Designing a minibinder for a bacterial blue light sensor

The target is a blue light sensor protein from Bacterioplanes sanyensis, or possibly one domain of it.

Target sequence: MILFEILYVSRCRHRFDDASLTELLRIARRNNHAHDITGLLLYDGRGTFIQVLEGPQQAVEPLYERISGDNRHDHVHVLSRQSIKRRSFPEWQMGFYLMTSELIRKVDGFSDFLFSDTNQNIDNQEQAFALRMLDYFRLKARREQEDSSC

The site is a largely hydrophobic face of strands, bordered by loops and helices. The 71-residue starting binder lays two helices across it.

Starting binder: MFKFKKGEKLNKKEKEELKKDLVKQHKGIKDLFKLVREARDDPKKMKKVQKILIAALLKWLEAIVQWLDQQ

Co-folded model of the target and the binder:
């Protein structure tokens, strides 16, 4: 099976409100699960999207074409497109991270808070870092969006 | 390596250099997620990787915003 990877970025003309962003994520998660697509999604809270899609070429290319044809995006820019041997996000069939610009600025404060508490906490062998990262970003997005899409 | 200042107008060659740096950062991000998987049973390593990954994601997103501003 040939896996395909597309990294692309876009700017939306309009800032997504919480409801439209929640709906976008719901549709993307359902579609990606149904078509064996994994990847990463970042959003800066101000209209910038970064997406990595991984999956069968027959699933990834039509999904990209649908997204690139969406009039809500100013222009979609492909940064890299290639065949790959292994997925980078195989545990996340709906894997994505949501970051707003406010969350991005506060991430250092969150990390500094954790670090200042005990920089020896790292020694305690915590599991599920990815799950904690997802919870952290969901909580930050929830506070700004006032929805329960996490 | 990302060397361009925010707000600076870039010529076509400089824009392509920045684009290549964004792709290079993407590879680094993928490597960091691999480290997250490898550290899932090691809380000390997990916290180190968490901090590095967060910083890398912020830097990558900022660089992408700058590149898009040039398009």
């Amino acid at each position: 099976m040939i896996l395909f990877e597309i990294l692309y970025v876009s700017r939306c003309r309009h800032r997504f409100d919480d409801a439209s962003l929640t709906e976008l994520l719901r549709i993307a998660r359902r579609n990606n699960h149904a078509h064996d697509i994994t990847g990463l999604l970042l959003y800066d809270g101000r209209g910038t999207f970064i997406q990595v899609l991984e999956g069968p070429q027959q699933a990834v290319e039509p999904l990209y074409e649908r997204i690139s044809g969406d009039n809500r995006h100013d222009h979609v820019h492909v940064l890299s497109r290639q065949s790959i041997k292994r997925r980078s996000f195989p545990e996340w069939q709906m894997g994505f991270y949501l970051m707003t610009s406010e969350l991005i600025r506060k991430v250092d404060g969150f990390s500094d808070f954790l670090f200042s508490d005990t920089n020896q906490n790292i020694d305690n062998q915590e599991q599920a870092f990815a799950l904690r990262m997802l919870d952290y970003f969901r909580l930050k997005a929830r506070r700004e969006q006032e929805d329960s899409s996490c | 390596m990302f060397k361009f200042k925010k707000g600076e107008k870039l010529n076509k060659k400089e824009k392509e250099e920045l684009k290549k740096d964004l792709v290079k950062q993407h590879k680094g991000i993928k490597d960091l997620f691999k480290l997250v998987r490898e550290a899932r049973d090691d809380p000390k390593k997990m916290k180190k990787v968490q901090k590095i990954l967060i910083a890398a994601l912020l830097k990558w997103l900022e660089a992408i915003v700058q590149w898009l501003d040039q398009q």

All structures and outcomes here are model predictions, and experiments might show otherwise. Each trial makes replacements in the parent sequence, the best binder up to that point.

1. Ala55Leu + Glu62Asp alters two residues of the binder's second helix, neither in steady contact with the target. Is it worth synthesizing for tighter binding? Result: Likely yes; predicted binding improves, and this becomes the parent sequence. The binder shifts, Leu55 meets target Phe110, Ala130, Met133 and Leu134, and Asp62 meets target Tyr136. Leucine plausibly reaches a hydrophobic patch that alanine cannot, though either replacement may contribute.

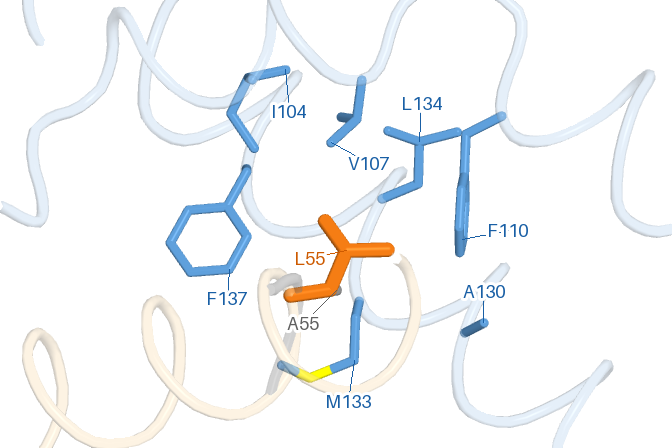
Ala55Leu near target Phe110, Met133 and Leu134, with the old binder laid onto the new pose, the old side chain gray, the new one orange and target residues blue. These views use one predicted model apiece and draw its polar contacts as dashes; the text counts only contacts that most of the models share.

2. Lys5Leu + Leu58Gly replaces a loop lysine away from the interface and a leucine against target Met99, Ile104 and Phe137. Does it reduce affinity? Result: No, predicted affinity is about the same, and the parent sequence stays. Leu5 makes no steady contact, and Gly58 only grazes target Met99 and Ile104. The contacts do not explain why the lost packing costs so little.

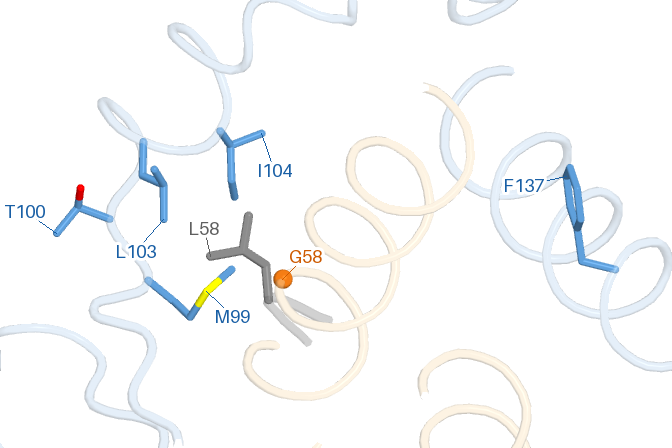
Leu58Gly near target Met99, Ile104 and Phe137.

3. Lys51Ala + Leu61Ile changes a lysine on target Phe110 and Phe113 and a leucine on target Asp44, Ile50 and Met99. Does it bind more tightly? Result: No, modelled binding is weaker. Ala51 meets target Ala130, Leu131 and Leu134, and Ile61 adds target Thr48, but the first helix loses packing on target Leu79. That shift may outweigh the gains.

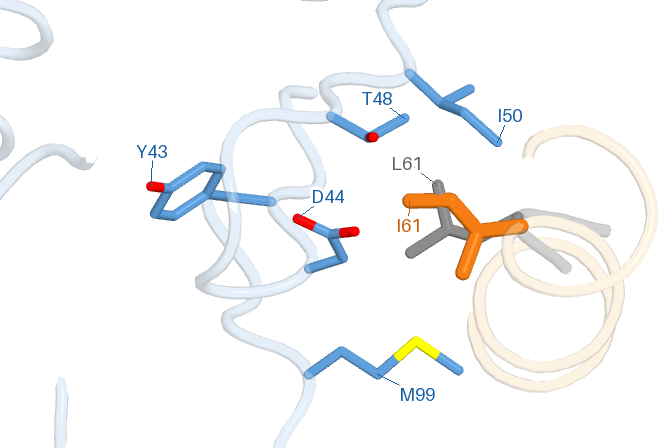
Leu61Ile near target Asp44, Thr48, Ile50 and Met99.

4. His26Tyr + Ile64Val changes a histidine on target Leu7 and an isoleucine on target Val9 and Ile50. Is it worth making? Result: No, it is predicted to bind worse. In a different pose, Tyr26 contacts target Leu7 and hydrogen-bonds to the Leu79 backbone, while Val64 hardly reaches target Val9. Valine may be too short here.

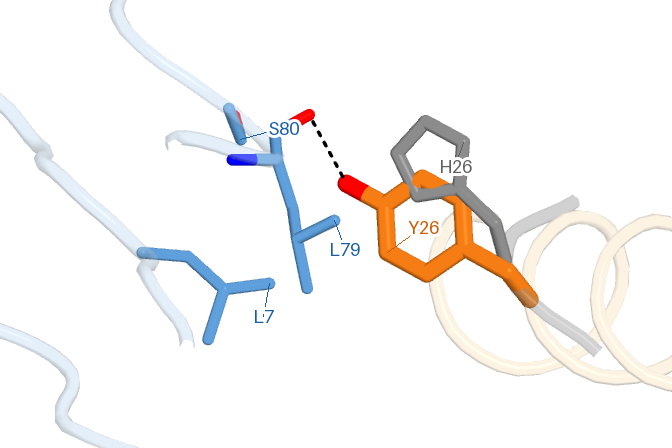
His26Tyr near target Leu7 and Leu79, with the old binder laid onto the new pose.

5. Met1Tyr + Phe33Ser replaces a methionine grazing target Arg132 and a ring set against target Leu40, Phe89, Trp92 and Tyr97. Does affinity fall? Result: Yes, predicted affinity falls sharply. Tyr1 has no steady partner, while Ser33 retains target Phe89 and hydrogen-bonds to the Ser88 backbone. A small polar group probably cannot replace a ring in this aromatic cluster.

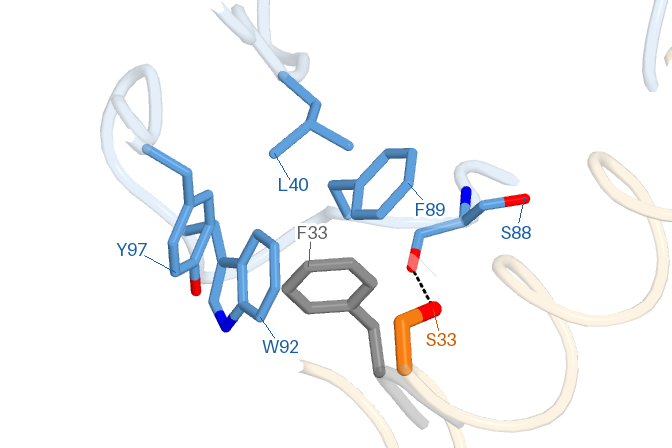
Phe33Ser near target Leu40, Ser88, Phe89, Trp92 and Tyr97.

6. Asp42Val + Ile54Phe changes a loop residue without steady contacts and an isoleucine on target Leu103 and Val107. Is binding tighter? Result: No, it is predicted to be far weaker, with no reliable placement of the binder. Phenylalanine may crowd the target helix, though the loop change could also matter.

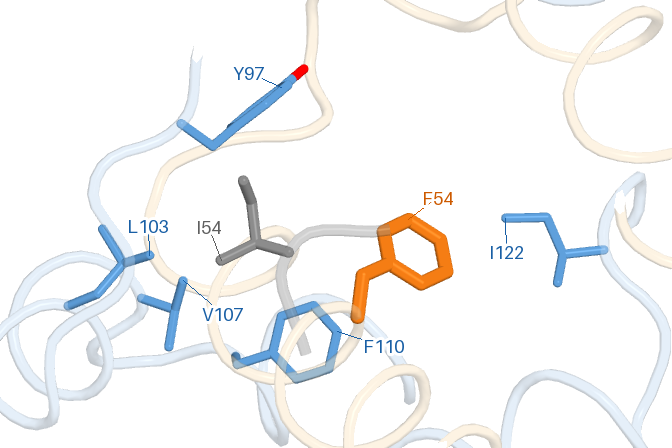
Ile54Phe near target Leu103 and Val107, with the variant laid onto the parent's pose.

7. Leu55Pro + Leu61Tyr replaces the leucines on the target's Phe110 patch and on its Asp44, Ile50 and Met99. Does it merit synthesis? Result: No, expected binding is worse. Tyr61 hydrogen-bonds to target Asp44 and touches Phe137, but Pro55 loses its contacts, and other packing along the second helix slips. Proline, lacking a backbone NH, may distort that helix.

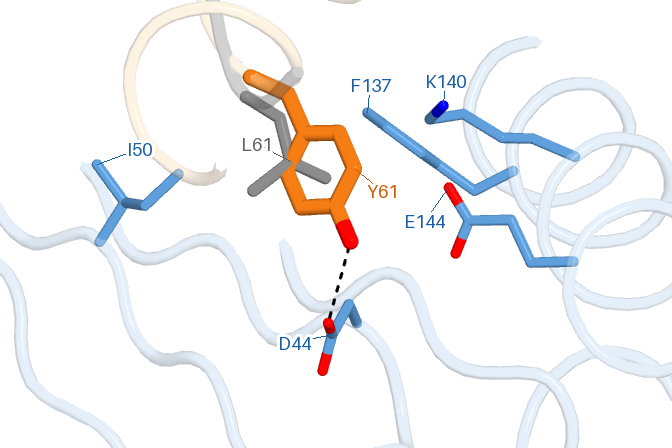
Leu61Tyr near target Asp44, Ile50 and Phe137, with the old binder laid onto the new pose.

8. Lys47Ala + Leu58Ile changes a lysine without steady contacts and the leucine on target Met99, Ile104 and Phe137. Is affinity reduced? Result: Yes, greatly, in the prediction. Ala47 stays clear of the target, while Ile58 meets target Leu42, Met99, Leu103 and Val107 in a different pose. Isoleucine's branching near the backbone may fit poorly, but its effect is not isolated.

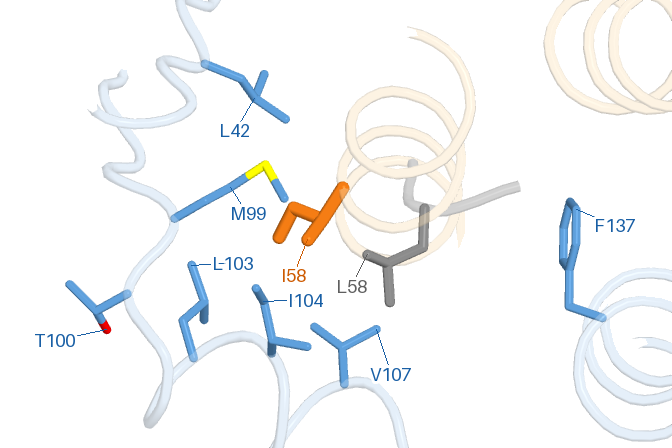
Leu58Ile near target Leu42, Met99, Leu103 and Val107.

9. Leu22Gln + Leu58Ala replaces a leucine on target Leu79 and, again, the one on target Met99, Ile104 and Phe137. Does it bind more tightly? Result: No, modelled binding is much weaker, and no dependable pose emerges. Since glycine at 58 is tolerated in trial 2, lost bulk there is an insufficient explanation; polar Gln22 may contribute.

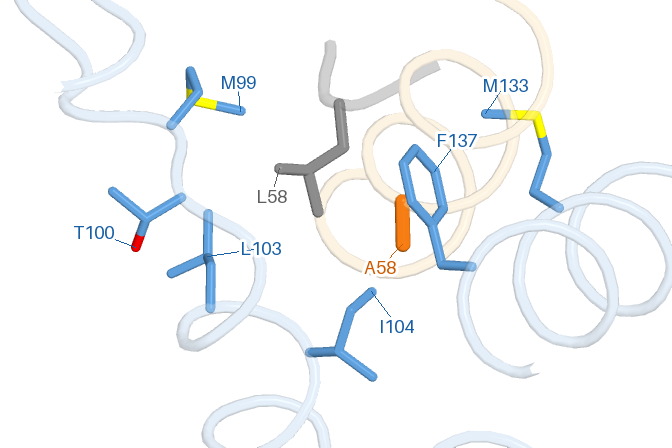
Leu58Ala near target Met99, Ile104 and Phe137, with the variant laid onto the parent's pose.

10. Lys47Arg + Asp69Glu changes the same unengaged lysine and an aspartate salt-bridged to target Arg11. Is it worth synthesizing? Result: No, predicted binding worsens. Arg47 just brushes target Phe113, and Glu69 scarcely reaches target Arg11. The charges are preserved, but the longer acid seems to misplace its carboxylate.

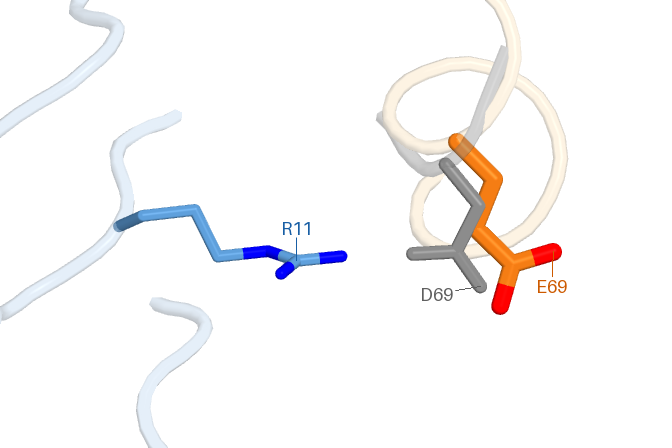
Asp69Glu near target Arg11.

11. Leu53Tyr + Leu58Phe enlarges a leucine grazing target Tyr97 and the one on target Met99, Ile104 and Phe137. Does affinity drop? Result: Yes, computed affinity drops. Tyr53 hydrogen-bonds to target Glu5, and Phe58 finds partners including target Leu42 and Tyr97. However, binder Phe33 loses some packing and binder Arg37 its bond to the target Ser88 backbone, suggesting that the rings displace the first helix.

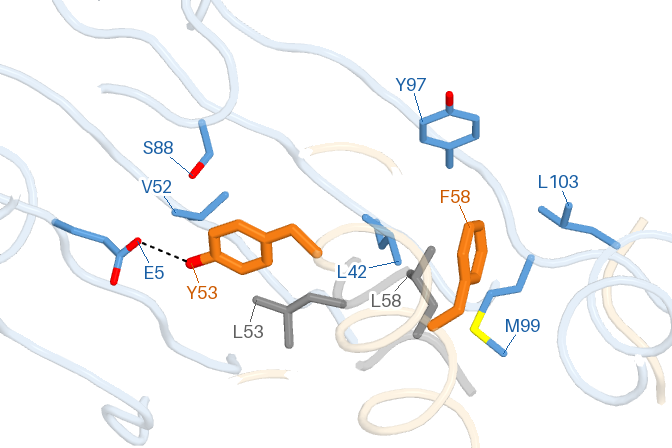
Leu53Tyr + Leu58Phe near target Glu5, Leu42, Tyr97 and Met99, with the old binder laid onto the new pose.

12. Lys48Met + Leu57Lys changes a lysine on target Phe113 and Ile122 and a leucine on target Leu42, Tyr97 and Met99. Does binding tighten? Result: No, it is predicted to weaken greatly, and the binder's position becomes uncertain. Burying a charge among the hydrophobic partners of position 57 is a likely cause.

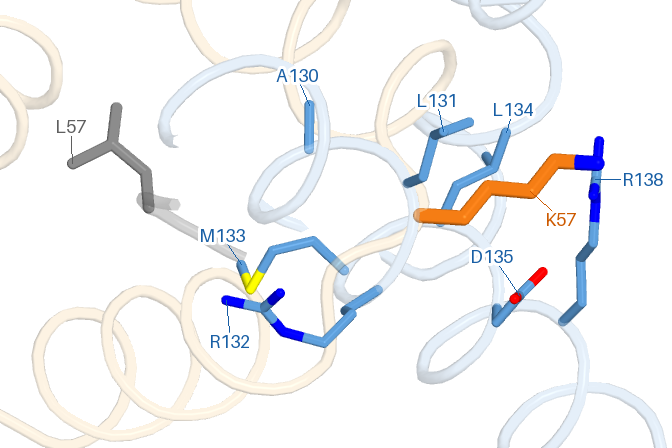
Leu57Lys with target Ala130, Met133 and Leu134, the variant laid onto the parent's pose.

13. Arg37Asp + Asp62Trp replaces an arginine touching target Pro90 and bonded to the Ser88 backbone, and an aspartate on target Tyr136. Is it worth making? Result: No, expected binding is far worse, without a trustworthy pose. Asp37 cannot donate arginine's hydrogen bond and might repel target Glu91, while Trp62 may be too bulky.

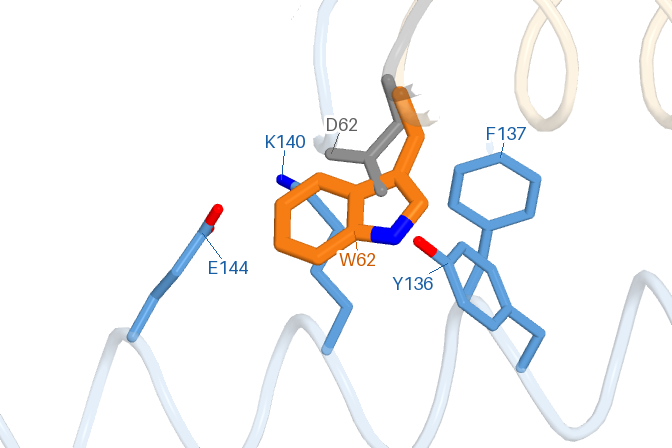
Asp62Trp near target Tyr136 and Lys140, with the variant laid onto the parent's pose.

14. Asp42His + Leu68Glu changes the unengaged loop aspartate and a leucine on target Val9, Arg11 and His77. Does it lower affinity? Result: Yes, predicted affinity is lower. His42 makes no steady contact, and in a different pose Glu68 lies against target Phe137 without pairing with Arg11. The original spot apparently prefers nonpolar packing.

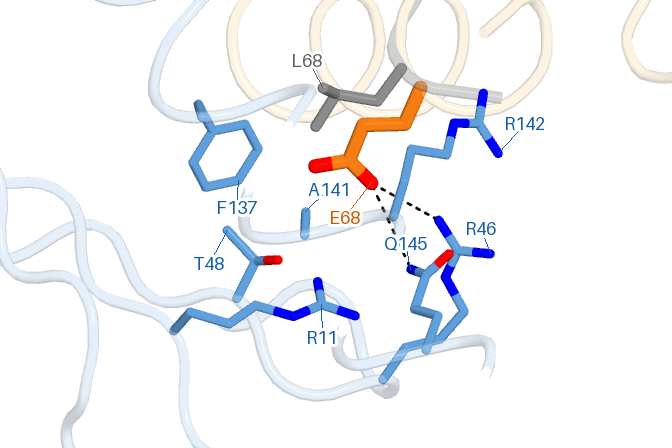
Leu68Glu with target Arg11 and Phe137, the old binder laid onto the new pose.

15. Leu22Ile + Lys59Phe changes the leucine on target Leu79 and a lysine on target Met133. Is binding tighter? Result: No, modelled binding is essentially unchanged, and the parent sequence stays. Phe59 spans target Met133, Tyr136 and Phe137, but the binder shifts, and Ile22 and other first-helix residues lose packing on target Leu79 and Leu7. Gain and loss may cancel.

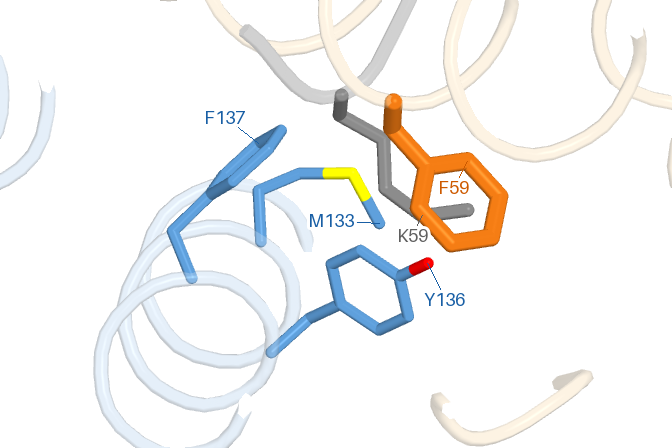
Lys59Phe near target Met133, Tyr136 and Phe137.

16. Lys48His + Leu55Trp replaces the lysine on target Phe113 and Ile122 and the leucine on target Phe110, Ala130, Met133 and Leu134. Does it merit synthesis? Result: No, it is predicted to bind worse. The pose shifts, with His48 on target Ile122 and Glu126, and Trp55 on target Val107 and Phe137. Tryptophan seems too large for leucine's patch.

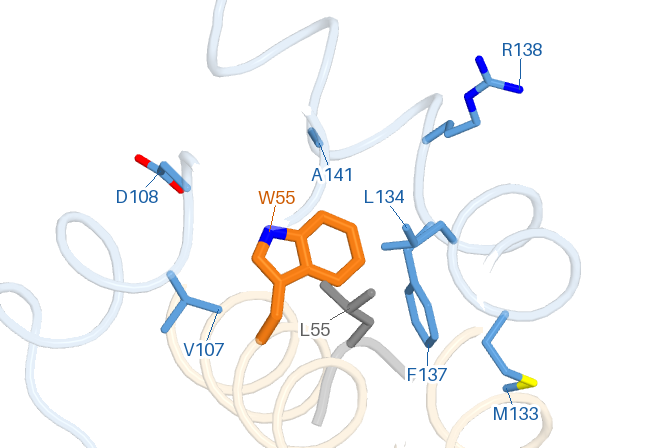
Leu55Trp near target Val107, Met133, Leu134 and Phe137.

17. Leu61Ile + Ile64Val changes two residues on target Ile50, the first also touching Asp44 and Met99, the second Val9. Is affinity reduced? Result: Yes, computed affinity declines. Ile61 adds target Thr48, but Val64 loses target Ile50. First-helix packing on target Leu79 is disrupted as in trial 3, which suggests Ile61 drives that shift.

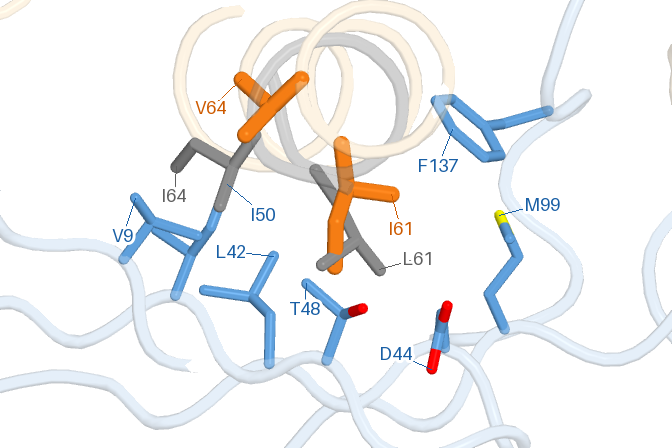
Leu61Ile + Ile64Val near target Val9, Thr48, Ile50 and Met99.

18. His26Tyr + Lys59Tyr replaces the histidine on target Leu7 and the lysine on target Met133. Does it bind more tightly? Result: Yes, predicted binding is tighter, and both replacements are kept. Tyr26 hydrogen-bonds to target Glu5 and rests on Leu7 and Val52, while Tyr59 covers target Met133, Tyr136 and Phe137. The rings appear to add packing without unseating the binder. Neither is tested alone, though this hints that Val64 is the liability in trial 4.

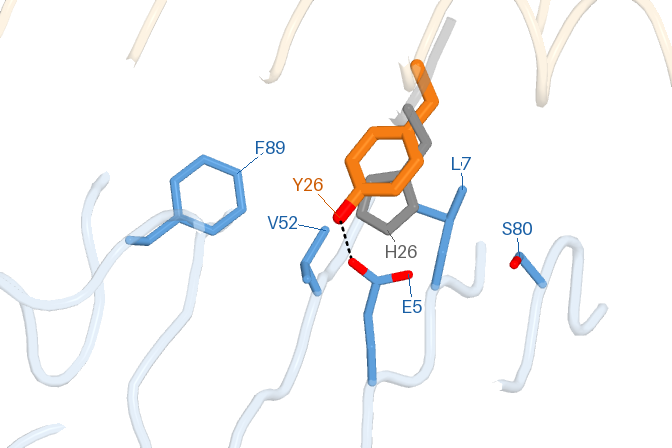
His26Tyr near target Glu5, Leu7 and Val52.

The best design carries His26Tyr + Ala55Leu + Lys59Tyr + Glu62Asp. It is predicted to bind far better than the starting binder, with a confidently modelled interface.

Final binder: MFKFKKGEKLNKKEKEELKKDLVKQYKGIKDLFKLVREARDDPKKMKKVQKILILALLYWLDAIVQWLDQQ

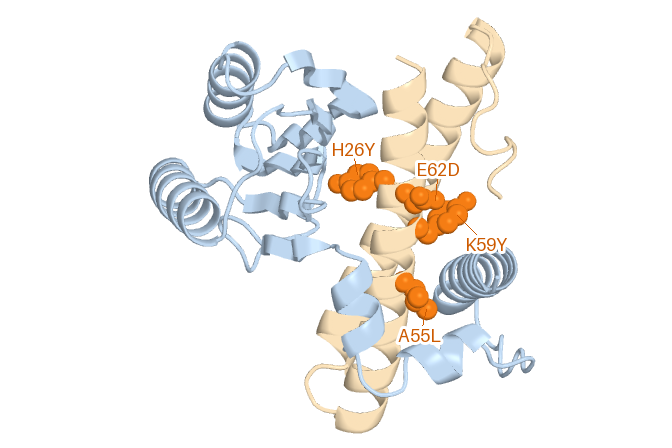
The final complex, with the target pale blue, the binder pale orange and side chains that differ from the start as orange spheres.

What does this target want from a binder? The predictions favor a hydrophobic second helix, with binder Leu57, Trp60, Leu61, Ile64 and Leu68 on the target's strands. Toward the target's helices, they favor mid-sized aliphatic side chains at binder positions 54 and 55 and an aromatic ring at 59. Leucine is retained at 58, though the evidence there is mixed. On the first helix, they favor binder Phe33 in the target's aromatic cluster and Tyr26 beside target Glu5.

Around this core, the predictions favor matched charges: binder Lys30, Arg37, Asp62 and Asp69 pair with target Glu5, Glu91, Lys140 and Arg11, respectively. With the caveat that every replacement is tested in a pair, they argue against charges at binder positions 57 and 68, an acid at 37, large rings at 54, 55 or 62, proline within the helix, isoleucine at 61, and smaller side chains at 33 or 64.